The surface this binder covers is a stretch of β-strands, with neighbouring loops and a short helical segment, on an Hsp20/alpha crystallin family protein from a Chloroflexota bacterium. The binder is a nanobody (VHH), and residues are numbered sequentially along each chain, not by an antibody scheme.

Target sequence: MLLRSNRLFSFTQYVAWQPPTDVYETEDGLVVQVEIAGMRDGDLQVSLEDRLLVISGVRDDPAAERRAYHQMEIRSGEFRIELEIPIPVDARGIEAQYEDGFLRVILKRPVVVRVALSESE

Starting nanobody: QVQLQESGGGLVQAGGSLRLSCAASGRTFSIAAMGWFRQAPGKEREFVATVQWSVNLGVYADFVKGRFTLSRDNAKNMVYLQMNSLKPEDTAVYYCGAARSPSYSSSYGAYDYWGQGTQVTVSS

Computed backbone of the complex, before any changes:
Amino acid sequence: MLLRSNRLFSFTQYVAWQPPTDVYETEDGLVVQVEIAGMRDGDLQVSLEDRLLVISGVRDDPAAERRAYHQMEIRSGEFRIELEIPIPVDARGIEAQYEDGFLRVILKRPVVVRVALSESE
Amino acid sequence: QVQLQESGGGLVQAGGSLRLSCAASGRTFSIAAMGWFRQAPGKEREFVATVQWSVNLGVYADFVKGRFTLSRDNAKNMVYLQMNSLKPEDTAVYYCGAARSPSYSSSYGAYDYWGQGTQVTVSS
Repeated sequence: MLLRSNRLFSFTQYVAWQPPTDVYETEDGLVVQVEIAGMRDGDLQVSLEDRLLVISGVRDDPAAERRAYHQMEIRSGEFRIELEIPIPVDARGIEAQYEDGFLRVILKRPVVVRVALSESE
Repeated sequence: QVQLQESGGGLVQAGGSLRLSCAASGRTFSIAAMGWFRQAPGKEREFVATVQWSVNLGVYADFVKGRFTLSRDNAKNMVYLQMNSLKPEDTAVYYCGAARSPSYSSSYGAYDYWGQGTQVTVSS
């Protein structure tokens, strides 16, 4: 299973926490969707080199006036996701969107070709 | 209207480093991506690196091979290009561009605004 395989590999390399993440295919390519609320412009970092997608950042915890927790499950601090992309993608067509607490990284299939004969001129 | 101003170019020996800066001013809220392109004499303008603004997504041309690093300061609307291990073939005018859409931000045709350029010369 792609997710299980990637998580097993990535788990041995991660020190930071890992947000919930889905990876799914669309007609145009692959989408990586991360549930990561509370991020501001520029707080998320996304990179793709070859087939390694890295998503990282720091989610702050504004804990200044807390005395004690009675339950503590919301993760904070440094997070990192490393995924080996299972299909060929056009790195120059990669896009990312952050909206409603979700990061969506969109990886498009390579432009097939052939188009180059009449349109590249 | 967005205005872009590059700085940091100059003469450096092969193997050296330079840091280019690009400052954006004007209607900067509309910028979705900023990038660097370069043009050597007699050649076409070619993509170097770009960053999509809201999520710090960086894309680099293959010839960079880890030698250049993009960074940015959103509060100042600044993008930086740290260029290390420079080679004579990196000699060119480096242009900063800004795009209102993140789509195809590695293509020069996607950019709506350009700076005047800054000369980088790498001597052997």

Every structure and binding effect here is computed, not measured. Each round mutates the current lead, the best design so far, beginning with a nanobody that cannot be placed reliably on the target.

What does N56Y/P102T/Y104N, spanning CDR2 and CDR3, do to the starting design? It brings a large predicted gain and becomes the current lead. A defined pose appears, in which binder Tyr56 makes backbone hydrogen bonds with the backbone of target Leu44 and Val46 and rests against Gln45. Binder Thr102 hydrogen-bonds to target Glu95, while binder Asn104 finds no lasting partner. The credit cannot be divided among the mutations.

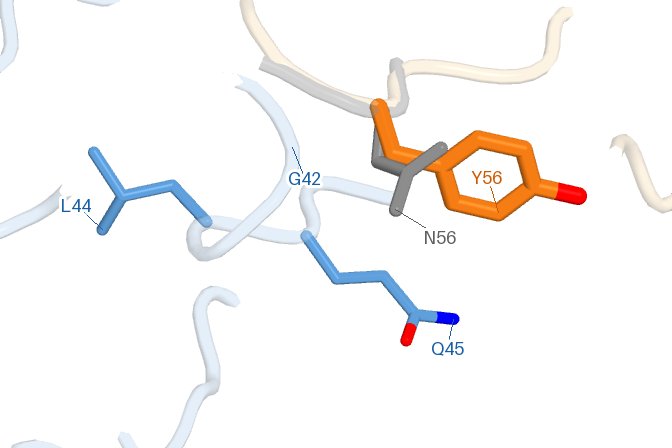
N56Y beside target Gly42, Leu44 and Gln45, with the old side chain gray, the new one orange and target residues blue. Only one of the repeated predictions is pictured each time, with dashes for its possible hydrogen bonds; the text follows the consensus of the predictions, so the two can differ.

How does Y56F/G58S/T102L compare? It scores far below the current lead, and the pose becomes uncertain. Leucine cannot reproduce binder Thr102's side-chain hydrogen bond to target Glu95. That may matter, but the binder also loses the Tyr56 hydroxyl and gains a side chain where Gly58 only grazed target Val46.

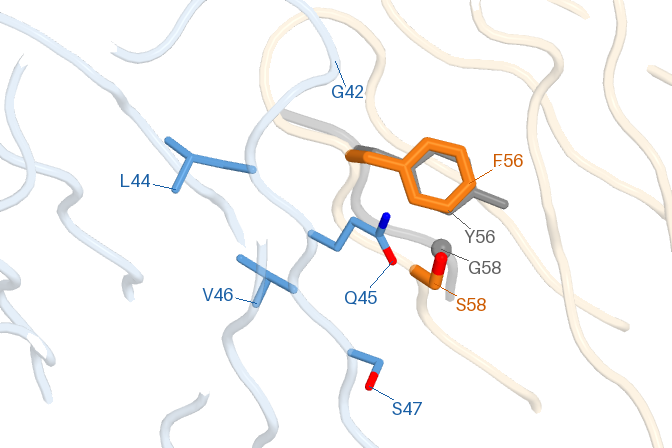
Y56F and G58S near target Leu44, Gln45, Val46 and Ser47.

What follows from S54L alone, in CDR2? Predicted binding is sharply reduced. Binder Ser54 shares a backbone hydrogen bond with target Gly42, whereas the leucine variant has no reliable placement. Leucine has the same backbone groups, so its branched side chain presumably fits poorly beside this target loop.

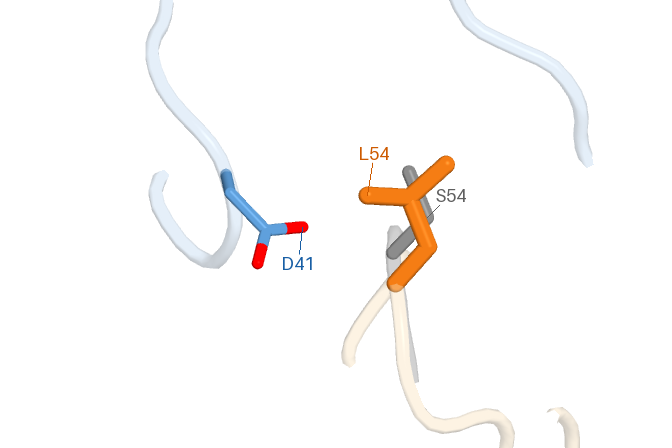
S54L laid onto the earlier pose, beside target Asp41.

Does S103G, in CDR3, make a difference? Predicted binding is essentially unchanged, and the current lead stays. Binder Ser103 hydrogen-bonds to target Glu95, which glycine hardly reaches. That bond appears dispensable here, perhaps because binder Thr102 can engage the same glutamate.

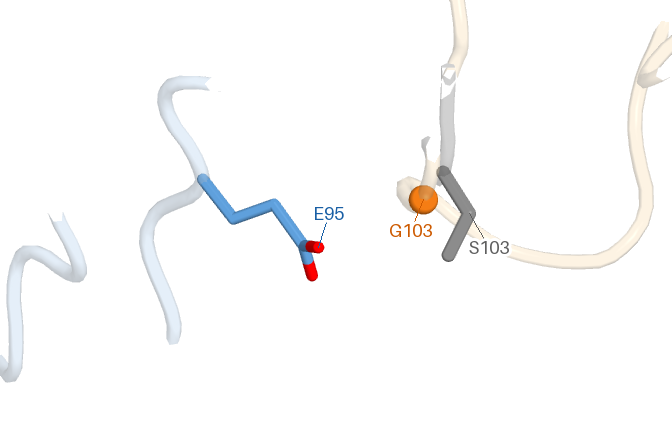
S103G next to target Glu95.

What is the effect of S54T/V55A/S106T? The predicted effect is strongly negative, with no settled pose. In the current lead, binder Val55 lies against target Leu44, Val46, Ala96 and Leu103, a hydrophobic patch that alanine would cover less well. The added threonine methyl groups might also disturb the hydrogen bonds from binder Ser54 and Ser106 to the target backbone at Gly42 and Arg92, respectively.

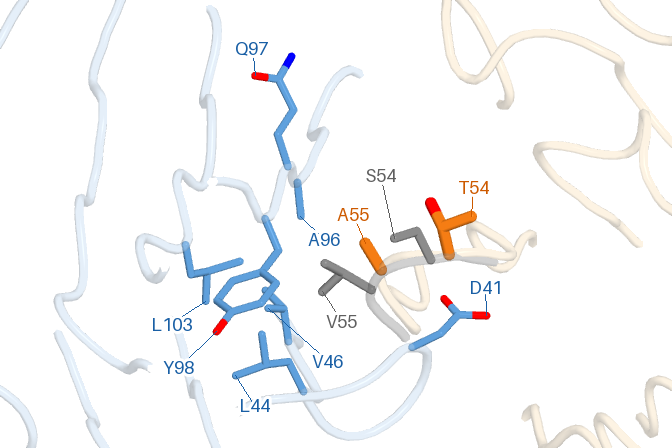
V55A and S54T laid onto the earlier pose, with target Asp41, Leu44, Val46, Ala96 and Leu103.

Where does V59H/T102N/S103R land? Far below the current lead, with no dependable model of the complex. Binder Val59, which leans on target Arg92, becomes larger and more polar, and the CDR3 hydroxyls facing target Glu95 are both replaced. An arginine near a glutamate looks attractive, but opposite charges are evidently not enough in this combination.

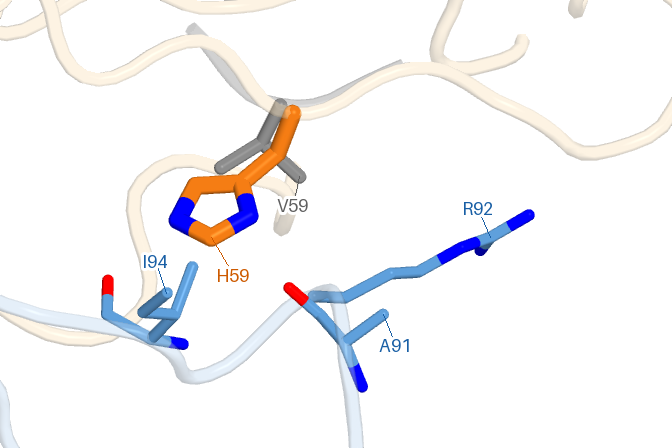
V59H laid onto the earlier pose, near target Ala91, Arg92 and Ile94.

How does the nanobody respond to Q52P/V59F/S103Y? It suffers a large predicted loss, and its position is no longer defined. Binder Gln52, in CDR2, hydrogen-bonds to the backbone of target Ile94 and Ala96. Proline cannot donate a hydrogen bond and restricts the loop, although the new aromatic rings could also crowd target Arg92 and Glu95.

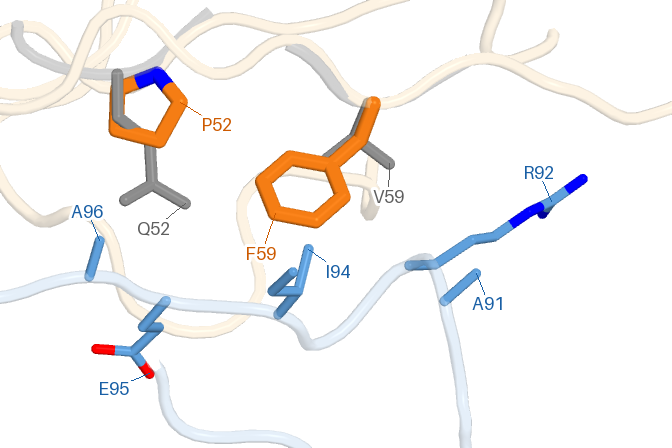
V59F and Q52P laid onto the earlier pose, with target Arg92, Ile94, Glu95 and Ala96.

What about the single CDR2 mutation L57Y? Its predicted effect is heavily negative. Binder Leu57 nestles against target Val46, Ile94, Glu95 and Ala96, and with tyrosine no convincing pose remains. This mostly nonpolar spot probably cannot accommodate a long, rigid ring with a polar tip.

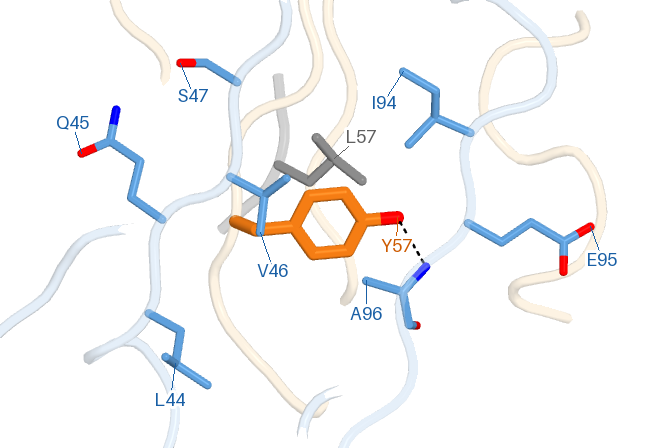
L57Y among target Val46, Ile94, Glu95 and Ala96.

How does Q52F/Y56F/L57I, all within CDR2, fare? It scores far below the current lead, though it still docks. Binder Phe56 keeps the tyrosine's contacts, but Phe52 merely lies against target Ile94, Glu95 and Ala96, without glutamine's hydrogen bonds. Binder Ile57 loses touch with target Glu95, as does binder Phe47 with target Arg92. Covering polar backbone groups without bonding to them is a plausible cost.

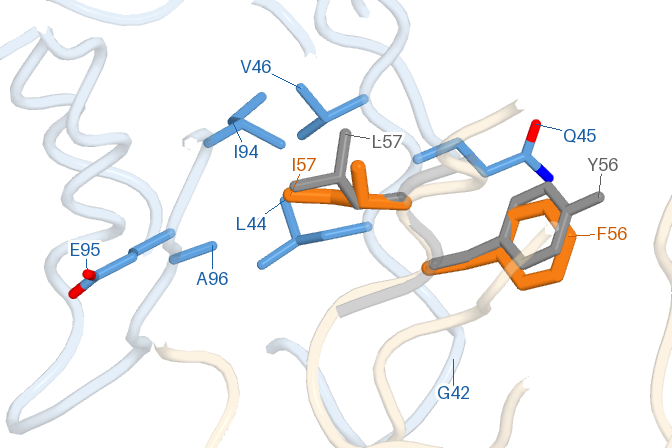
L57I and Y56F with target Leu44, Gln45, Val46, Ile94 and Ala96.

What comes of V55F/Y56N/G58M, in the same loop? Predicted binding is greatly improved, and this becomes the current lead. Binder Phe55 keeps valine's hydrophobic partners, extends to target Gln97 and Tyr98, and adds a backbone hydrogen bond with target Val46. Binder Asn56, the original residue, trades tyrosine's backbone bonds for a hydrogen bond to target Gln45, while binder Met58 makes no persistent contact. Binder Leu57 lets go of target Glu95 and Ala96, and binder Phe47 of target Arg92. Fuller coverage of the hydrophobic patch is a likely explanation, though no variant isolates it.

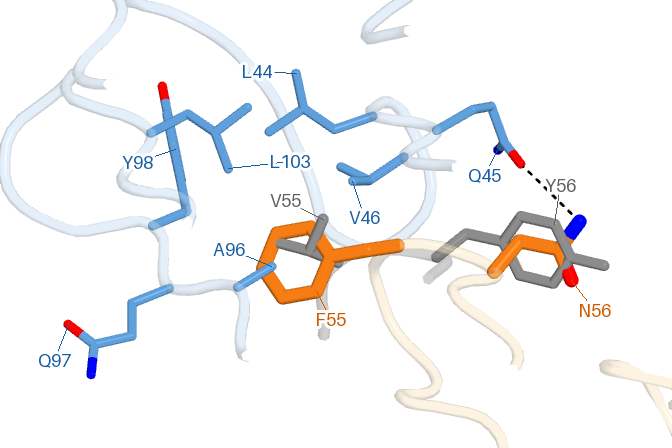
V55F and Y56N with target Leu44, Gln45, Val46, Gln97, Tyr98 and Leu103.

What does T102Q/S106E/G109R do in CDR3? It causes a large predicted loss and leaves the pose unresolved. Binder Thr102 now bonds to target Glu95 and the Ala96 backbone, and binder Ser106 to the backbone of target Arg92. Longer side chains may overshoot these close partners. Binder Gly109 has no stable contact, so its part is unclear.

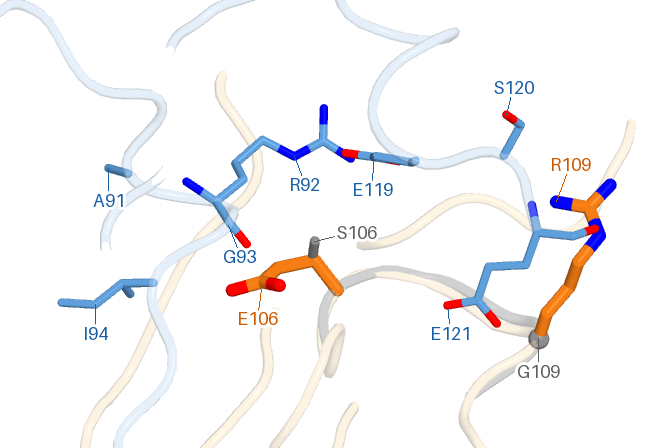
S106E and G109R laid onto the earlier pose, with target Arg92, Glu119 and Glu121.

Which way does Q52K/T102L/A110S move the prediction? Predicted binding is severely reduced, and no trustworthy pose emerges. Lysine cannot both donate and accept hydrogen bonds as binder Gln52 can, and leucine lacks the hydroxyl of binder Thr102, so bonding along target Ile94 to Ala96 probably suffers. Binder Ala110 has no regular partner to lose.

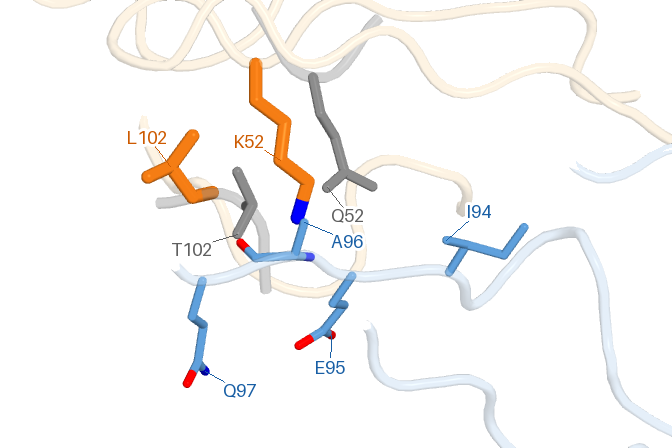
Q52K and T102L beside target Ile94, Glu95, Ala96 and Gln97.

What happens with S54F alone? The predicted effect is positive, making this the current lead. Binder Ser54's hydrogen bonds to target Asp41 and Gly42 give way to a ring lying against target Met39, Arg40, Asp41, Leu44 and Tyr98. Binder Asn56 gains a backbone hydrogen bond to target Gln45, and framework Arg72 forms a salt bridge with target Asp41, although binder Thr102 sits less snugly against target Glu95. A flat ring may fit where branched leucine did not, but S54L was tried with different CDR2 neighbours.

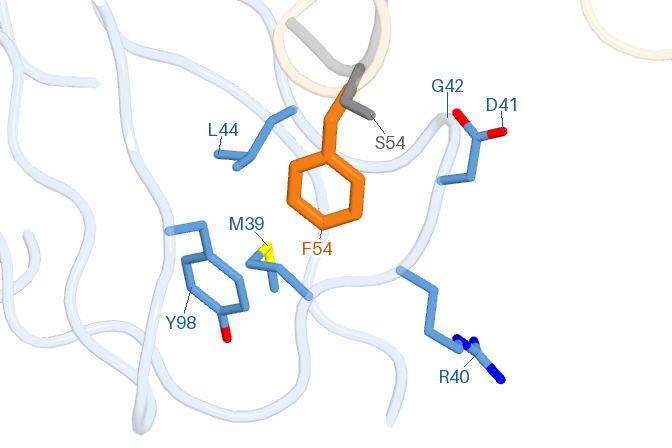
S54F with target Met39, Arg40, Asp41, Gly42, Leu44 and Tyr98.

How does F54Y/S103G/S106A measure up? It scores far below the current lead and cannot be positioned with confidence. Tyrosine adds a hydroxyl where binder Phe54 meets target Met39 and Leu44, and alanine removes the binder hydroxyl facing the backbone of target Arg92. S103G was neutral earlier, which points tentatively to the other mutations.

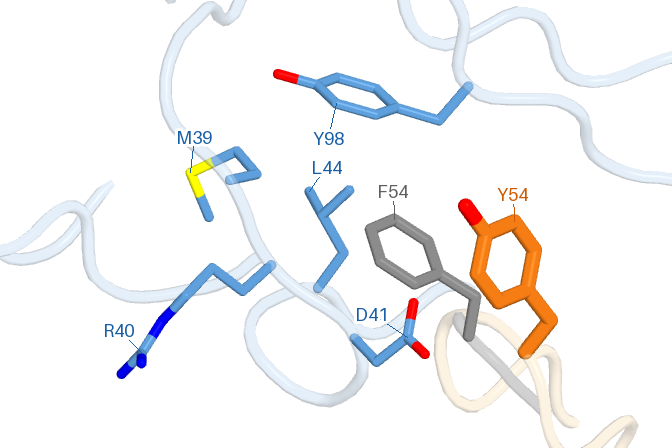
F54Y among target Met39, Arg40, Asp41, Leu44 and Tyr98.

What results from N56R, in CDR2? A large predicted loss. Binder Asn56 fits against target Gln45 and hydrogen-bonds to it, whereas the arginine variant finds no clear pose. A long, charged side chain may disrupt that close fit, since size alone is a weak explanation when an earlier lead carried tyrosine here.

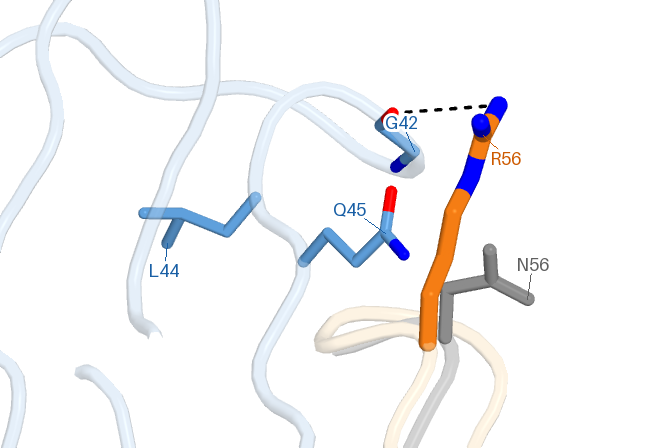
N56R near target Gly42, Leu44 and Gln45.

What does T102L do by itself? Predicted binding is greatly reduced. Binder Thr102's hydrogen bonds to target Glu95 and Ala96 dwindle to a glancing contact. Binder Ser103 also loses its bond to target Glu95, and binder Phe55 comes away from target Leu44 and Val46. The threonine therefore seems to help seat both loops, and its loss may have contributed to the earlier setbacks containing T102L.

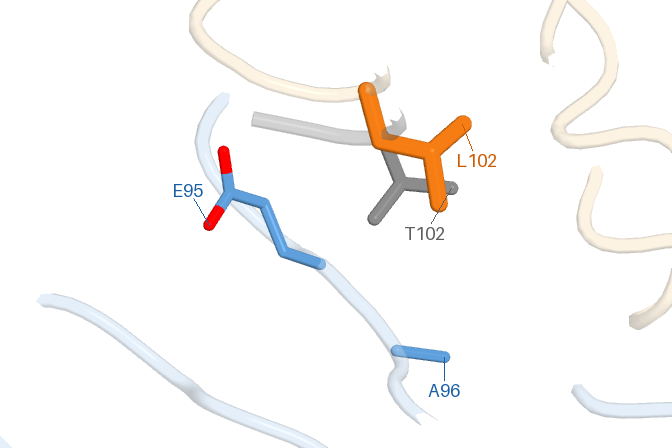
T102L beside target Glu95 and Ala96.

How does F54D/F55E/S103R perform? The predicted effect is strongly negative, and the nanobody adopts a different pose. Binder Asp54 holds no consistent contact, Glu55 retains only target Tyr98, and binder Arg103 leaves target Glu95 to brush Gln97. Carboxylates are costly to bury, so they probably make poor substitutes for rings on this hydrophobic surface.

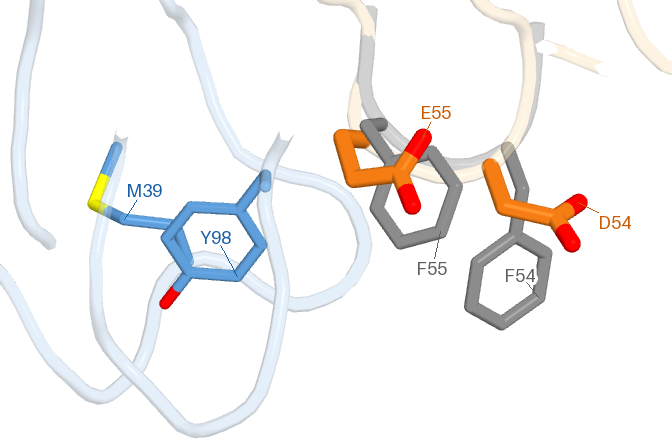
F55E and F54D near target Met39 and Tyr98, with the old binder laid onto the new pose.

The best design overall comes from the S54F round and scores far above the start. It carries S54F/V55F/G58M/P102T/Y104N, with position 56 back at asparagine, and its interface is predicted with confidence.

Final nanobody: QVQLQESGGGLVQAGGSLRLSCAASGRTFSIAAMGWFRQAPGKEREFVATVQWFFNLMVYADFVKGRFTLSRDNAKNMVYLQMNSLKPEDTAVYYCGAARSTSNSSSYGAYDYWGQGTQVTVSS

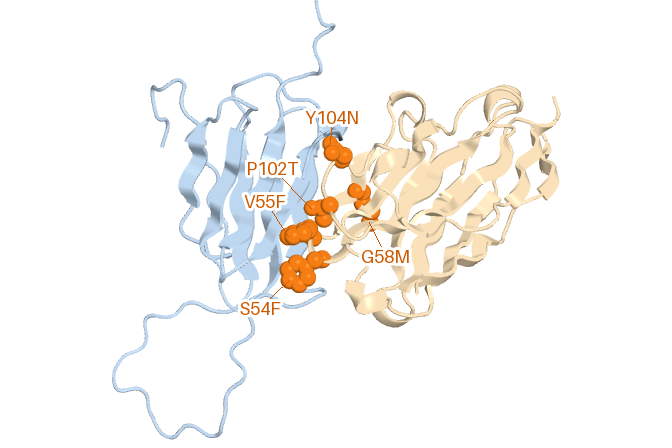
The final complex, with the target pale blue, the binder pale orange and side chains that differ from the start as orange spheres.

The predictions favor a binder whose CDR2 covers the target's hydrophobic patch. That means phenylalanine at 54, against target Met39, Leu44 and Tyr98, phenylalanine at 55, over target Leu44, Val46, Ala96 and Leu103, and leucine at 57, beside target Val46 and Ile94. Around this core they favor neutral hydrogen-bonding side chains: binder Gln52 for the target backbone at Ile94 and Ala96, Asn56 for target Gln45, and Thr102 for target Glu95 and Ala96. Binder Val59 and Ser106 meet target Arg92, though neither was varied alone, and binder Arg72 pairs with target Asp41. Binder Ser103 appears less important.

The clearest things to avoid in the binder, each a predicted loss on its own, are leucine at 54 or 102, arginine at 56 and tyrosine at 57. With less certainty, the combined mutations argue against acids at 54 and 55, shrinking residue 55, and replacing Gln52 or Ser106.